Substitutions in a minibinder against a corrinoid protein

The target was the B12-binding domain of the trimethylamine corrinoid protein from Methanosarcina barkeri.

Target sequence: LGTVAIGTIEGDIHSIGKDIVASMLNIAGFKVVDLGRDVPINTFVEKVKELKPQVVASSALMTTTMVNQIQIEEQLKEAGVRDQVKTMVGGAPVTQDWADKIGADIYGESANDAVAKVKAALNV

Starting binder sequence: MSELLERIARRQEYDLRNFGEALRAAMEARERADGAERARLDRMVRRLLRELAEQVEEDVEELERAQ

The two are predicted to dock like this:
Amino acid sequence: LGTVAIGTIEGDIHSIGKDIVASMLNIAGFKVVDLGRDVPINTFVEKVKELKPQVVASSALMTTTMVNQIQIEEQLKEAGVRDQVKTMVGGAPVTQDWADKIGADIYGESANDAVAKVKAALNV
Amino acid sequence: MSELLERIARRQEYDLRNFGEALRAAMEARERADGAERARLDRMVRRLLRELAEQVEEDVEELERAQ
Repeated sequence: LGTVAIGTIEGDIHSIGKDIVASMLNIAGFKVVDLGRDVPINTFVEKVKELKPQVVASSALMTTTMVNQIQIEEQLKEAGVRDQVKTMVGGAPVTQDWADKIGADIYGESANDAVAKVKAALNV
Repeated sequence: MSELLERIARRQEYDLRNFGEALRAAMEARERADGAERARLDRMVRRLLRELAEQVEEDVEELERAQ
């Protein structure tokens, strides 16, 4: 169905929320490349270039780390690859308003919601 | 302390909701799966359960450090 690269954002060591979403995407038939946790911002960009995934997703479980999701958007633009990928954000403190503010394409409110929205964004 | 407890509560609520969703998705997929795929799905659920248990232990430790 497509490839999703997913990781927990730099500065954030929580893994369970990201792993649950990754598992559900896998069950749904997506190829999931799990980047791990505390993933450097530039690694998200490098993996977009390397894997050319349809979606790159970041999870943040603290308000102090969610600000780093902005840097993913900025560095994808700086690298000239922002238009090649859909960005998804999620995590307990993350909201639709936050996703809109930073320019992310997809806000995953829950694991079910994330899968449904990835399918919708990719017309599958 | 109050801020810490609120953060833990919010994250735990988020994680448990999502785990329930994953469990149901795995159960549905399991109904259509053959033996090898059923075993893979069972291992996936067990792994997520272990991660939840580990996160709970980390929450206890964080609270103990804050005292």

Every structure and every effect on binding described here came from computation, not experiment.

Adding Y14I to the starting binder was predicted to make binding probably weaker. In the binder's first helix, Y14 had rested against target L61, G91 and A92 and hydrogen-bonded to the G91 backbone. Isoleucine reached only A92, and binder R11 and D15 lost contacts too, suggesting that a short, branched side chain could not span these target loops. The starting sequence remained the working design.

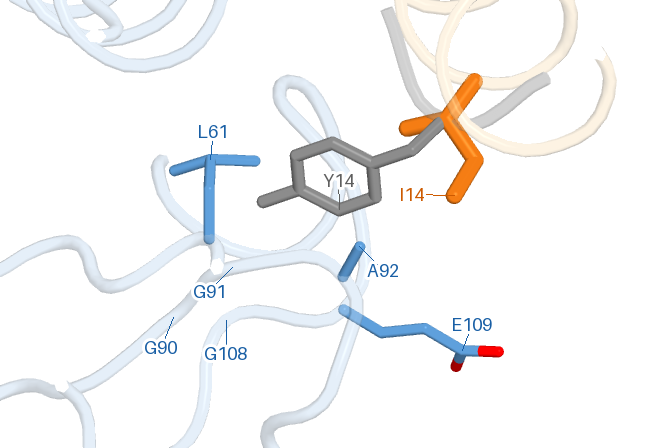
Y14I near target L61, G91 and A92, with the old side chain in gray, the new one in orange and target residues in blue. The close-ups each come from a single predicted structure, whose polar contacts are dashed; a bond that most other predictions lack is treated as absent in the text.

Where M44H was made, predicted affinity fell sharply. M44, in the second helix, had lain against target S23, N26 and I27, but with histidine the binder could not be placed reliably. A flexible, nonpolar chain may suit this helical surface better than a rigid, polar ring.

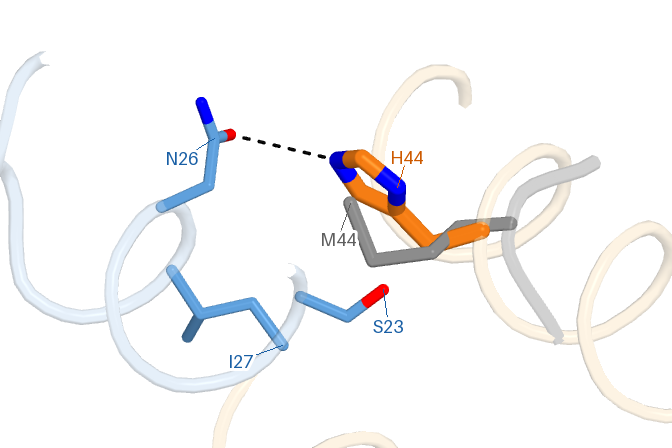
M44H with target S23, N26 and I27.

The A22V variant, modelled with the target, was seemingly a stronger binder. In the first helix, alanine had touched only target M24, whereas valine also reached I20 and S23, and binder F19 gained contact with target I20. The added hydrophobic bulk probably filled spare room between the helices. This variant became the working design.

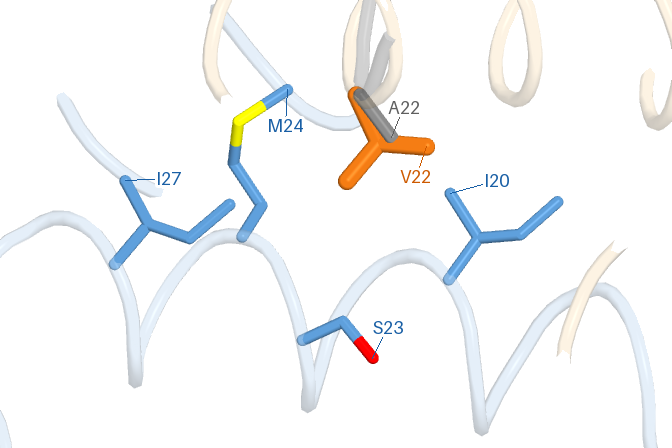
A22V with target I20, S23, M24 and I27.

When R7E was put into the binder, computed affinity held. R7, early in the first helix, had only grazed target M62, and glutamate formed a hydrogen bond to target T63. At the rim of an interface, such a bond may merely replace one to water. The substitution was not kept.

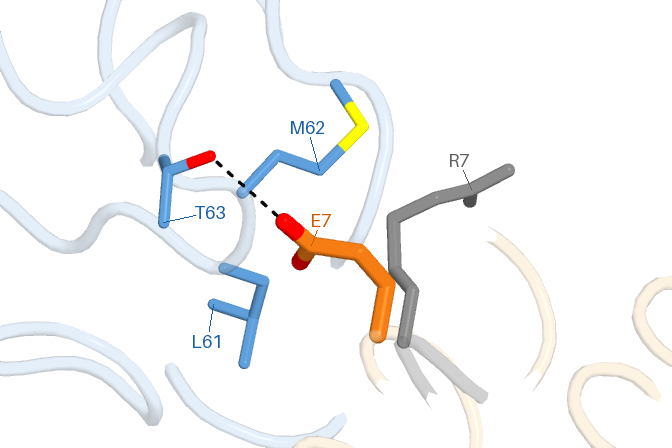
R7E beside target L61, M62 and T63.

Set against the working design, the D15F variant was predicted to bind equally well. The first-helix aspartate had contacted target I16, and phenylalanine added G17 and L61. However, binder R11 lost target H14 and binder F19 lost target I20, so gains and losses may have cancelled. D15F was set aside.

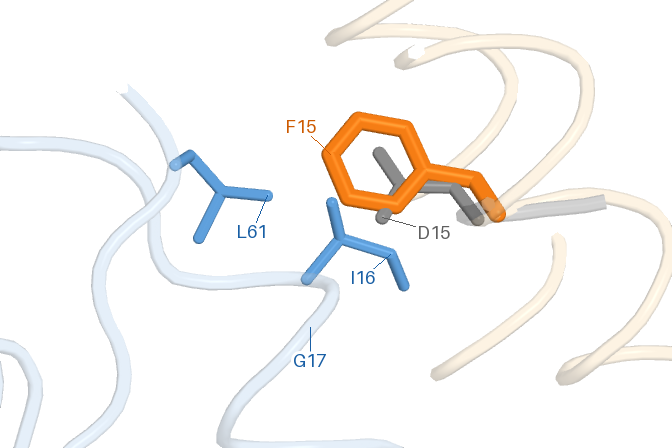
D15F with target I16, G17 and L61.

Adding A25I was expected to make binding far weaker. Both side chains touched target M24 and I27 from the first helix, but with isoleucine, binder E21 lost its hydrogen bond to target S110 and binder V22 lost target S23. The larger residue may have wedged apart surfaces that already fitted closely.

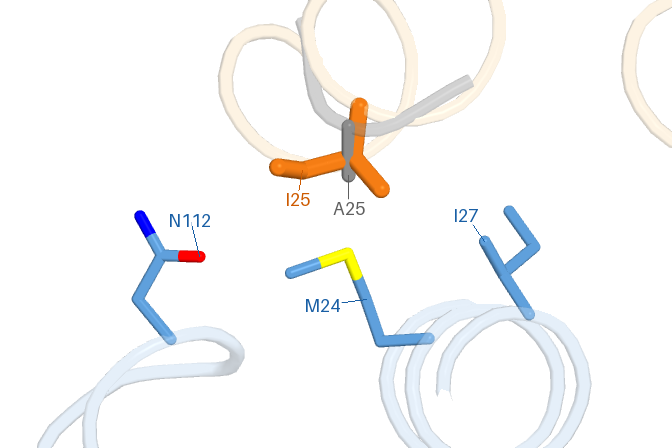
A25I with target M24, I27 and N112.

Where V22L was made, modelled affinity climbed. Leucine kept target S23 and M24 but gave up I20, while binder R17 came to rest on target S110. Leucine's greater preference for helices may have helped, though the contacts alone did not explain the gain. The working design now carried L22.

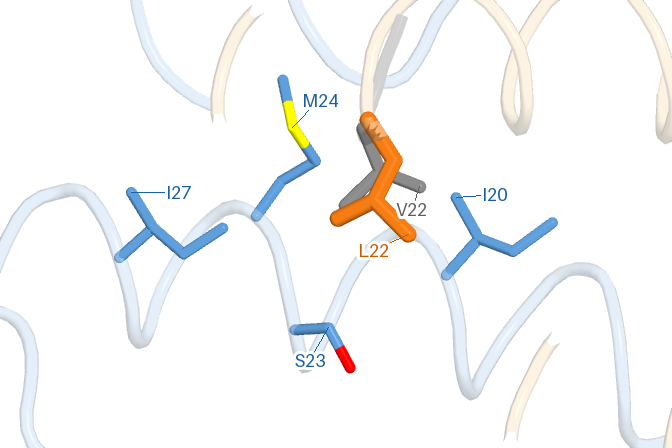
V22L with target I20, S23, M24 and I27.

The F19V variant, as modelled, appeared to be a much weaker binder. Either residue touched target I20 from the first helix, but with valine, binder R11 lost target H14 and L61, and binder Y14 also lost L61. Despite some new contacts elsewhere, the large ring may have been needed to seat this helix against the target's loops.

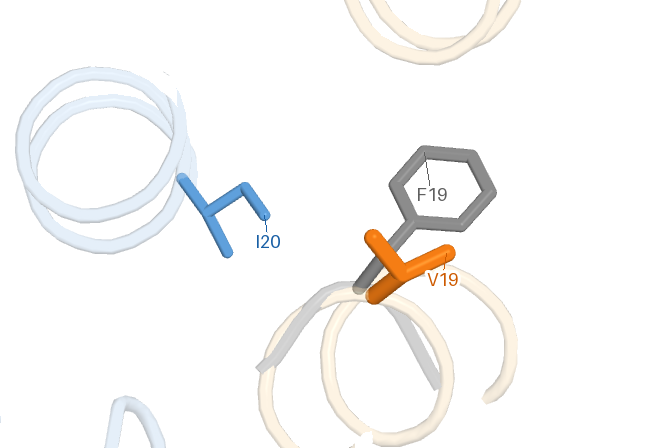
F19V beside target I20.

When R40I was introduced, predicted affinity dropped steeply. R40, in the second helix, had hydrogen-bonded to target N26, which an isoleucine side chain cannot do. No dependable bound arrangement emerged, so the size of the loss could not be traced to particular contacts.

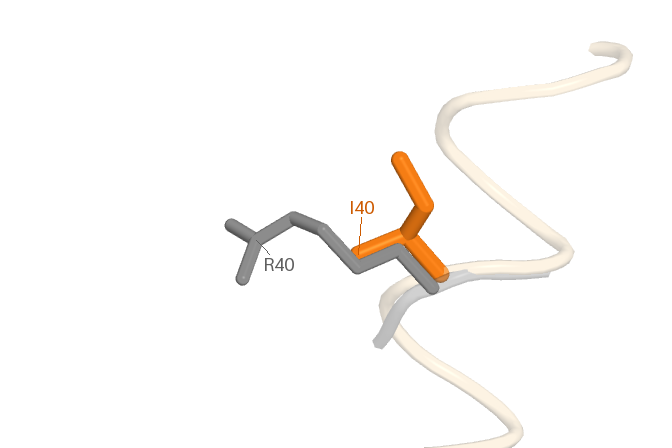
R40I, with the previous binder laid onto the new pose and no target residue near enough to draw.

Compared with the working design, the Y14H variant was an equivalent binder by prediction. Histidine kept target G91 and A92, lost L61, and hydrogen-bonded to the backbone of E109 instead of G91. Taken with Y14I, this suggested that the site suited a flat ring able to bond to the target's backbone. Tyrosine stayed.

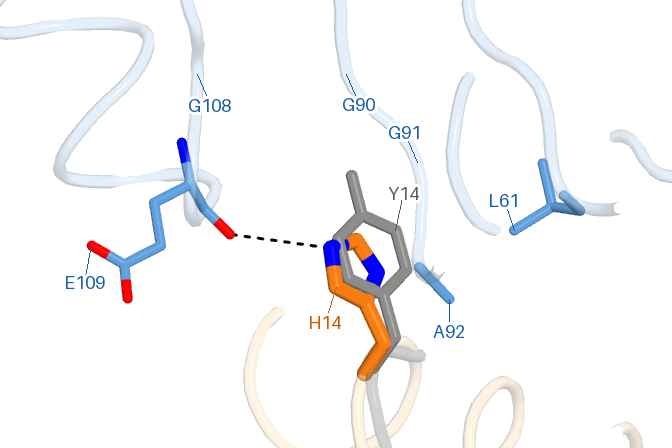
Y14H with target L61, G91, A92 and E109.

Adding E21S was predicted to weaken binding. From the first helix, glutamate had hydrogen-bonded to target S110 and to the backbone of A111 and N112, whereas serine bonded only to N112. Backbone amides at the start of a helix often welcome a negative carboxylate, and a short, neutral serine probably could not play that part.

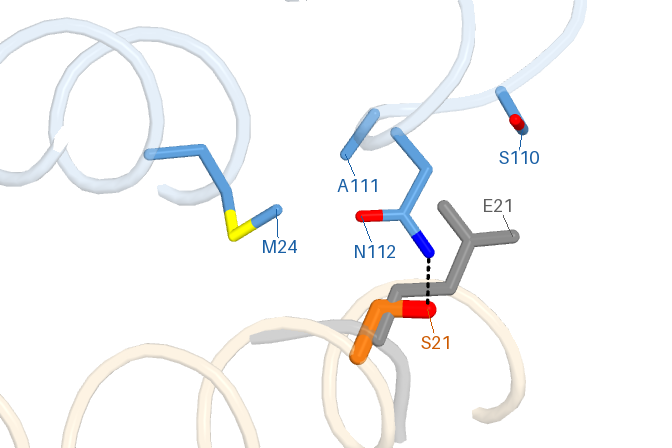
E21S with target S110, A111 and N112.

Where D15L was made, computed affinity rose. In this working design, the aspartate had only skimmed target I16, G17, I20 and L61, while leucine settled against I16 and L61. Binder R10, R11 and F19 lost some contact, yet trading a charge for a hydrocarbon beside nonpolar residues apparently mattered more. Since phenylalanine had brought no gain in an earlier design, shape probably counted too. D15L was carried forward alongside L22.

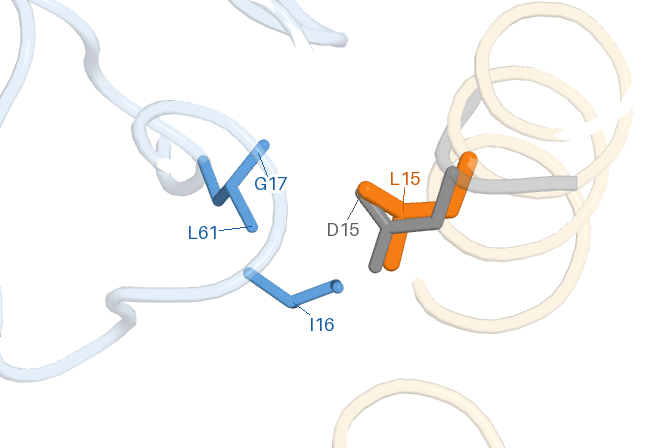
D15L with target I16, G17 and L61.

The E21G variant, modelled in the complex, seemed a far weaker binder. Glycine only brushed target M24 and N112, and the glutamate's hydrogen bonds to target S110, A111 and N112 were all gone. Glycine also tends to destabilize helices, which may help explain a larger loss than serine had caused.

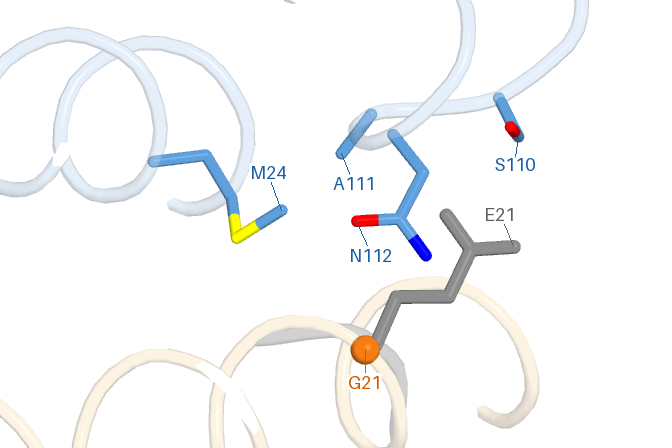
E21G with target M24, S110, A111 and N112.

When N18M was put into the first helix, predicted affinity was essentially unchanged. Asparagine had contacted target I20, S110 and A111 and hydrogen-bonded to the A111 backbone. Methionine lost the bond but also reached target G17 and V21, apparently an even trade of polar for nonpolar contact. Asparagine was retained.

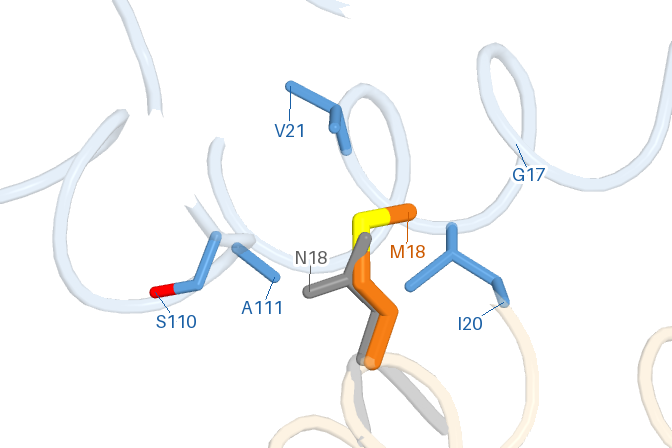
N18M among target G17, I20, V21, S110 and A111.

Against the working design, the N18W variant was predicted to bind far more weakly. Tryptophan kept the asparagine's neighbours, added target V21, G108 and E109, and bonded to the backbone of E109 instead of A111. But binder E21 lost its hydrogen bond to target S110, as it had with A25I, and binder R17 lost S110 too. The bulky ring may have disturbed interactions worth more than those it made.

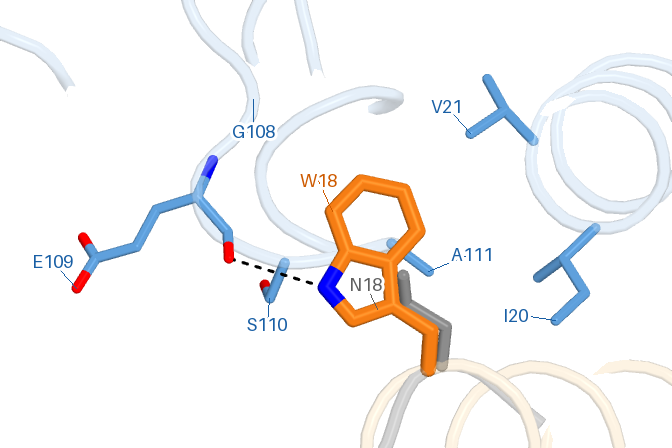
N18W among target I20, V21, G108, E109, S110 and A111.

Adding L52V was expected to loosen binding. Both leucine and valine touched target I16 from the second helix, and binder R47 even gained a salt bridge to target D19. The contacts did not explain the loss, although valine's shorter reach or weaker helix preference might.

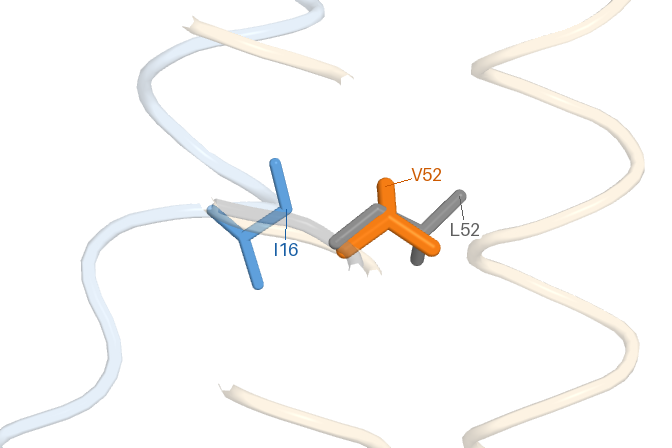
L52V beside target I16.

Where R17Q was made, modelled affinity was preserved. The first-helix arginine had leaned on target S110, which glutamine scarcely reached, and binder R47 again paired with target D19. The arginine's contact seemed dispensable, but the substitution offered no gain and was not kept.

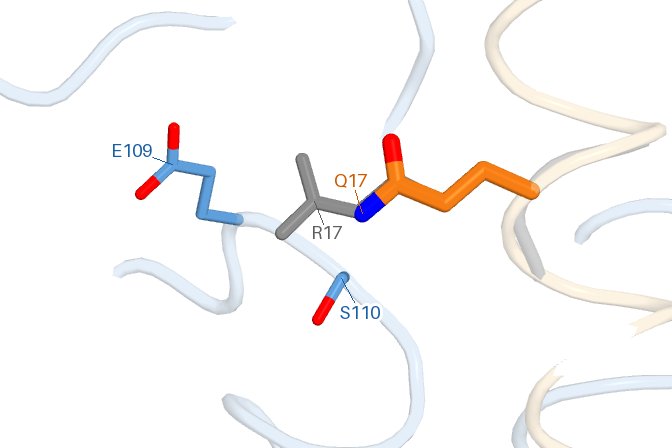
R17Q near target E109 and S110.

The L41V variant came out of modelling as a seemingly weaker binder. L41, in the second helix, had rested on target I27, whereas valine made no consistent contact with the target. It was probably too short to preserve that hydrophobic pairing.

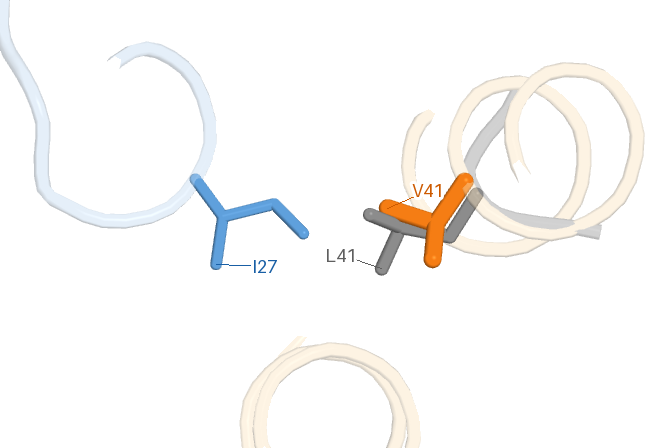
L41V near target I27.

When R40Q was put into the binder, predicted affinity fell. Glutamine can form hydrogen bonds, yet it lost the arginine's bond to target N26 and found no lasting partner, while binder M44 lost target I27. Together with R40I, this suggested that arginine's length, and perhaps its charge, mattered here.

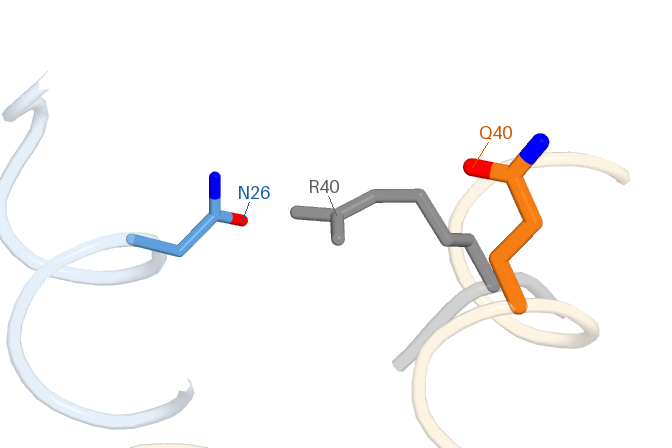
R40Q near target N26.

The best design overall combined D15L with A22L, the latter reached by way of valine. It was predicted to bind far better than the starting binder, and its interface was modelled with confidence.

Final binder sequence: MSELLERIARRQEYLLRNFGELLRAAMEARERADGAERARLDRMVRRLLRELAEQVEEDVEELERAQ

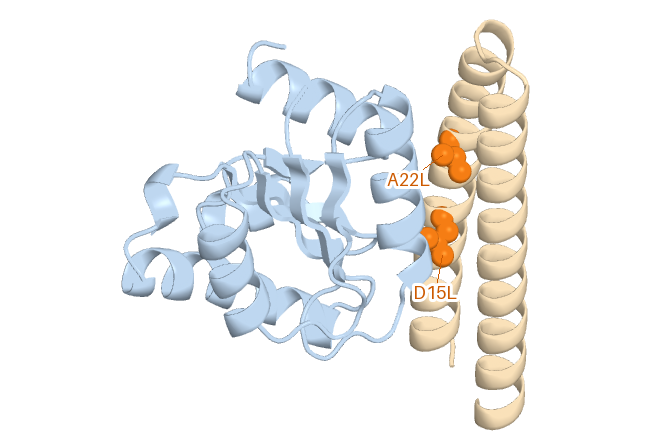
The final complex, with the target in pale blue, the binder in pale orange and the side chains changed by D15L and A22L as orange spheres.

The predictions favored a binder whose two helices covered the target's nonpolar stripe of I16, I20, M24 and I27 with well-fitted hydrophobic side chains. Of the residues tried, leucine did best at binder position 15, against target I16 and L61, and at position 22, against target S23 and M24. The binder also fared better with the large ring of F19, the flexible M44, the leucines L41 and L52, and the small A25 than with their replacements.

Around that core, the predictions favored polar groups with enough reach: binder E21 for target S110, A111 and N112, binder R40 for target N26, and probably a hydrogen-bonding ring, tyrosine or histidine, at binder position 14 beside target G91 and A92. Binder position 18 accepted asparagine or methionine, and positions 7 and 17 tolerated the polar substitutions tried. The changes to avoid in the binder were crowding position 18 or 25, shortening 19, 41 or 52 to valine, placing histidine at 44, and giving up the long, charged side chains at 21 and 40.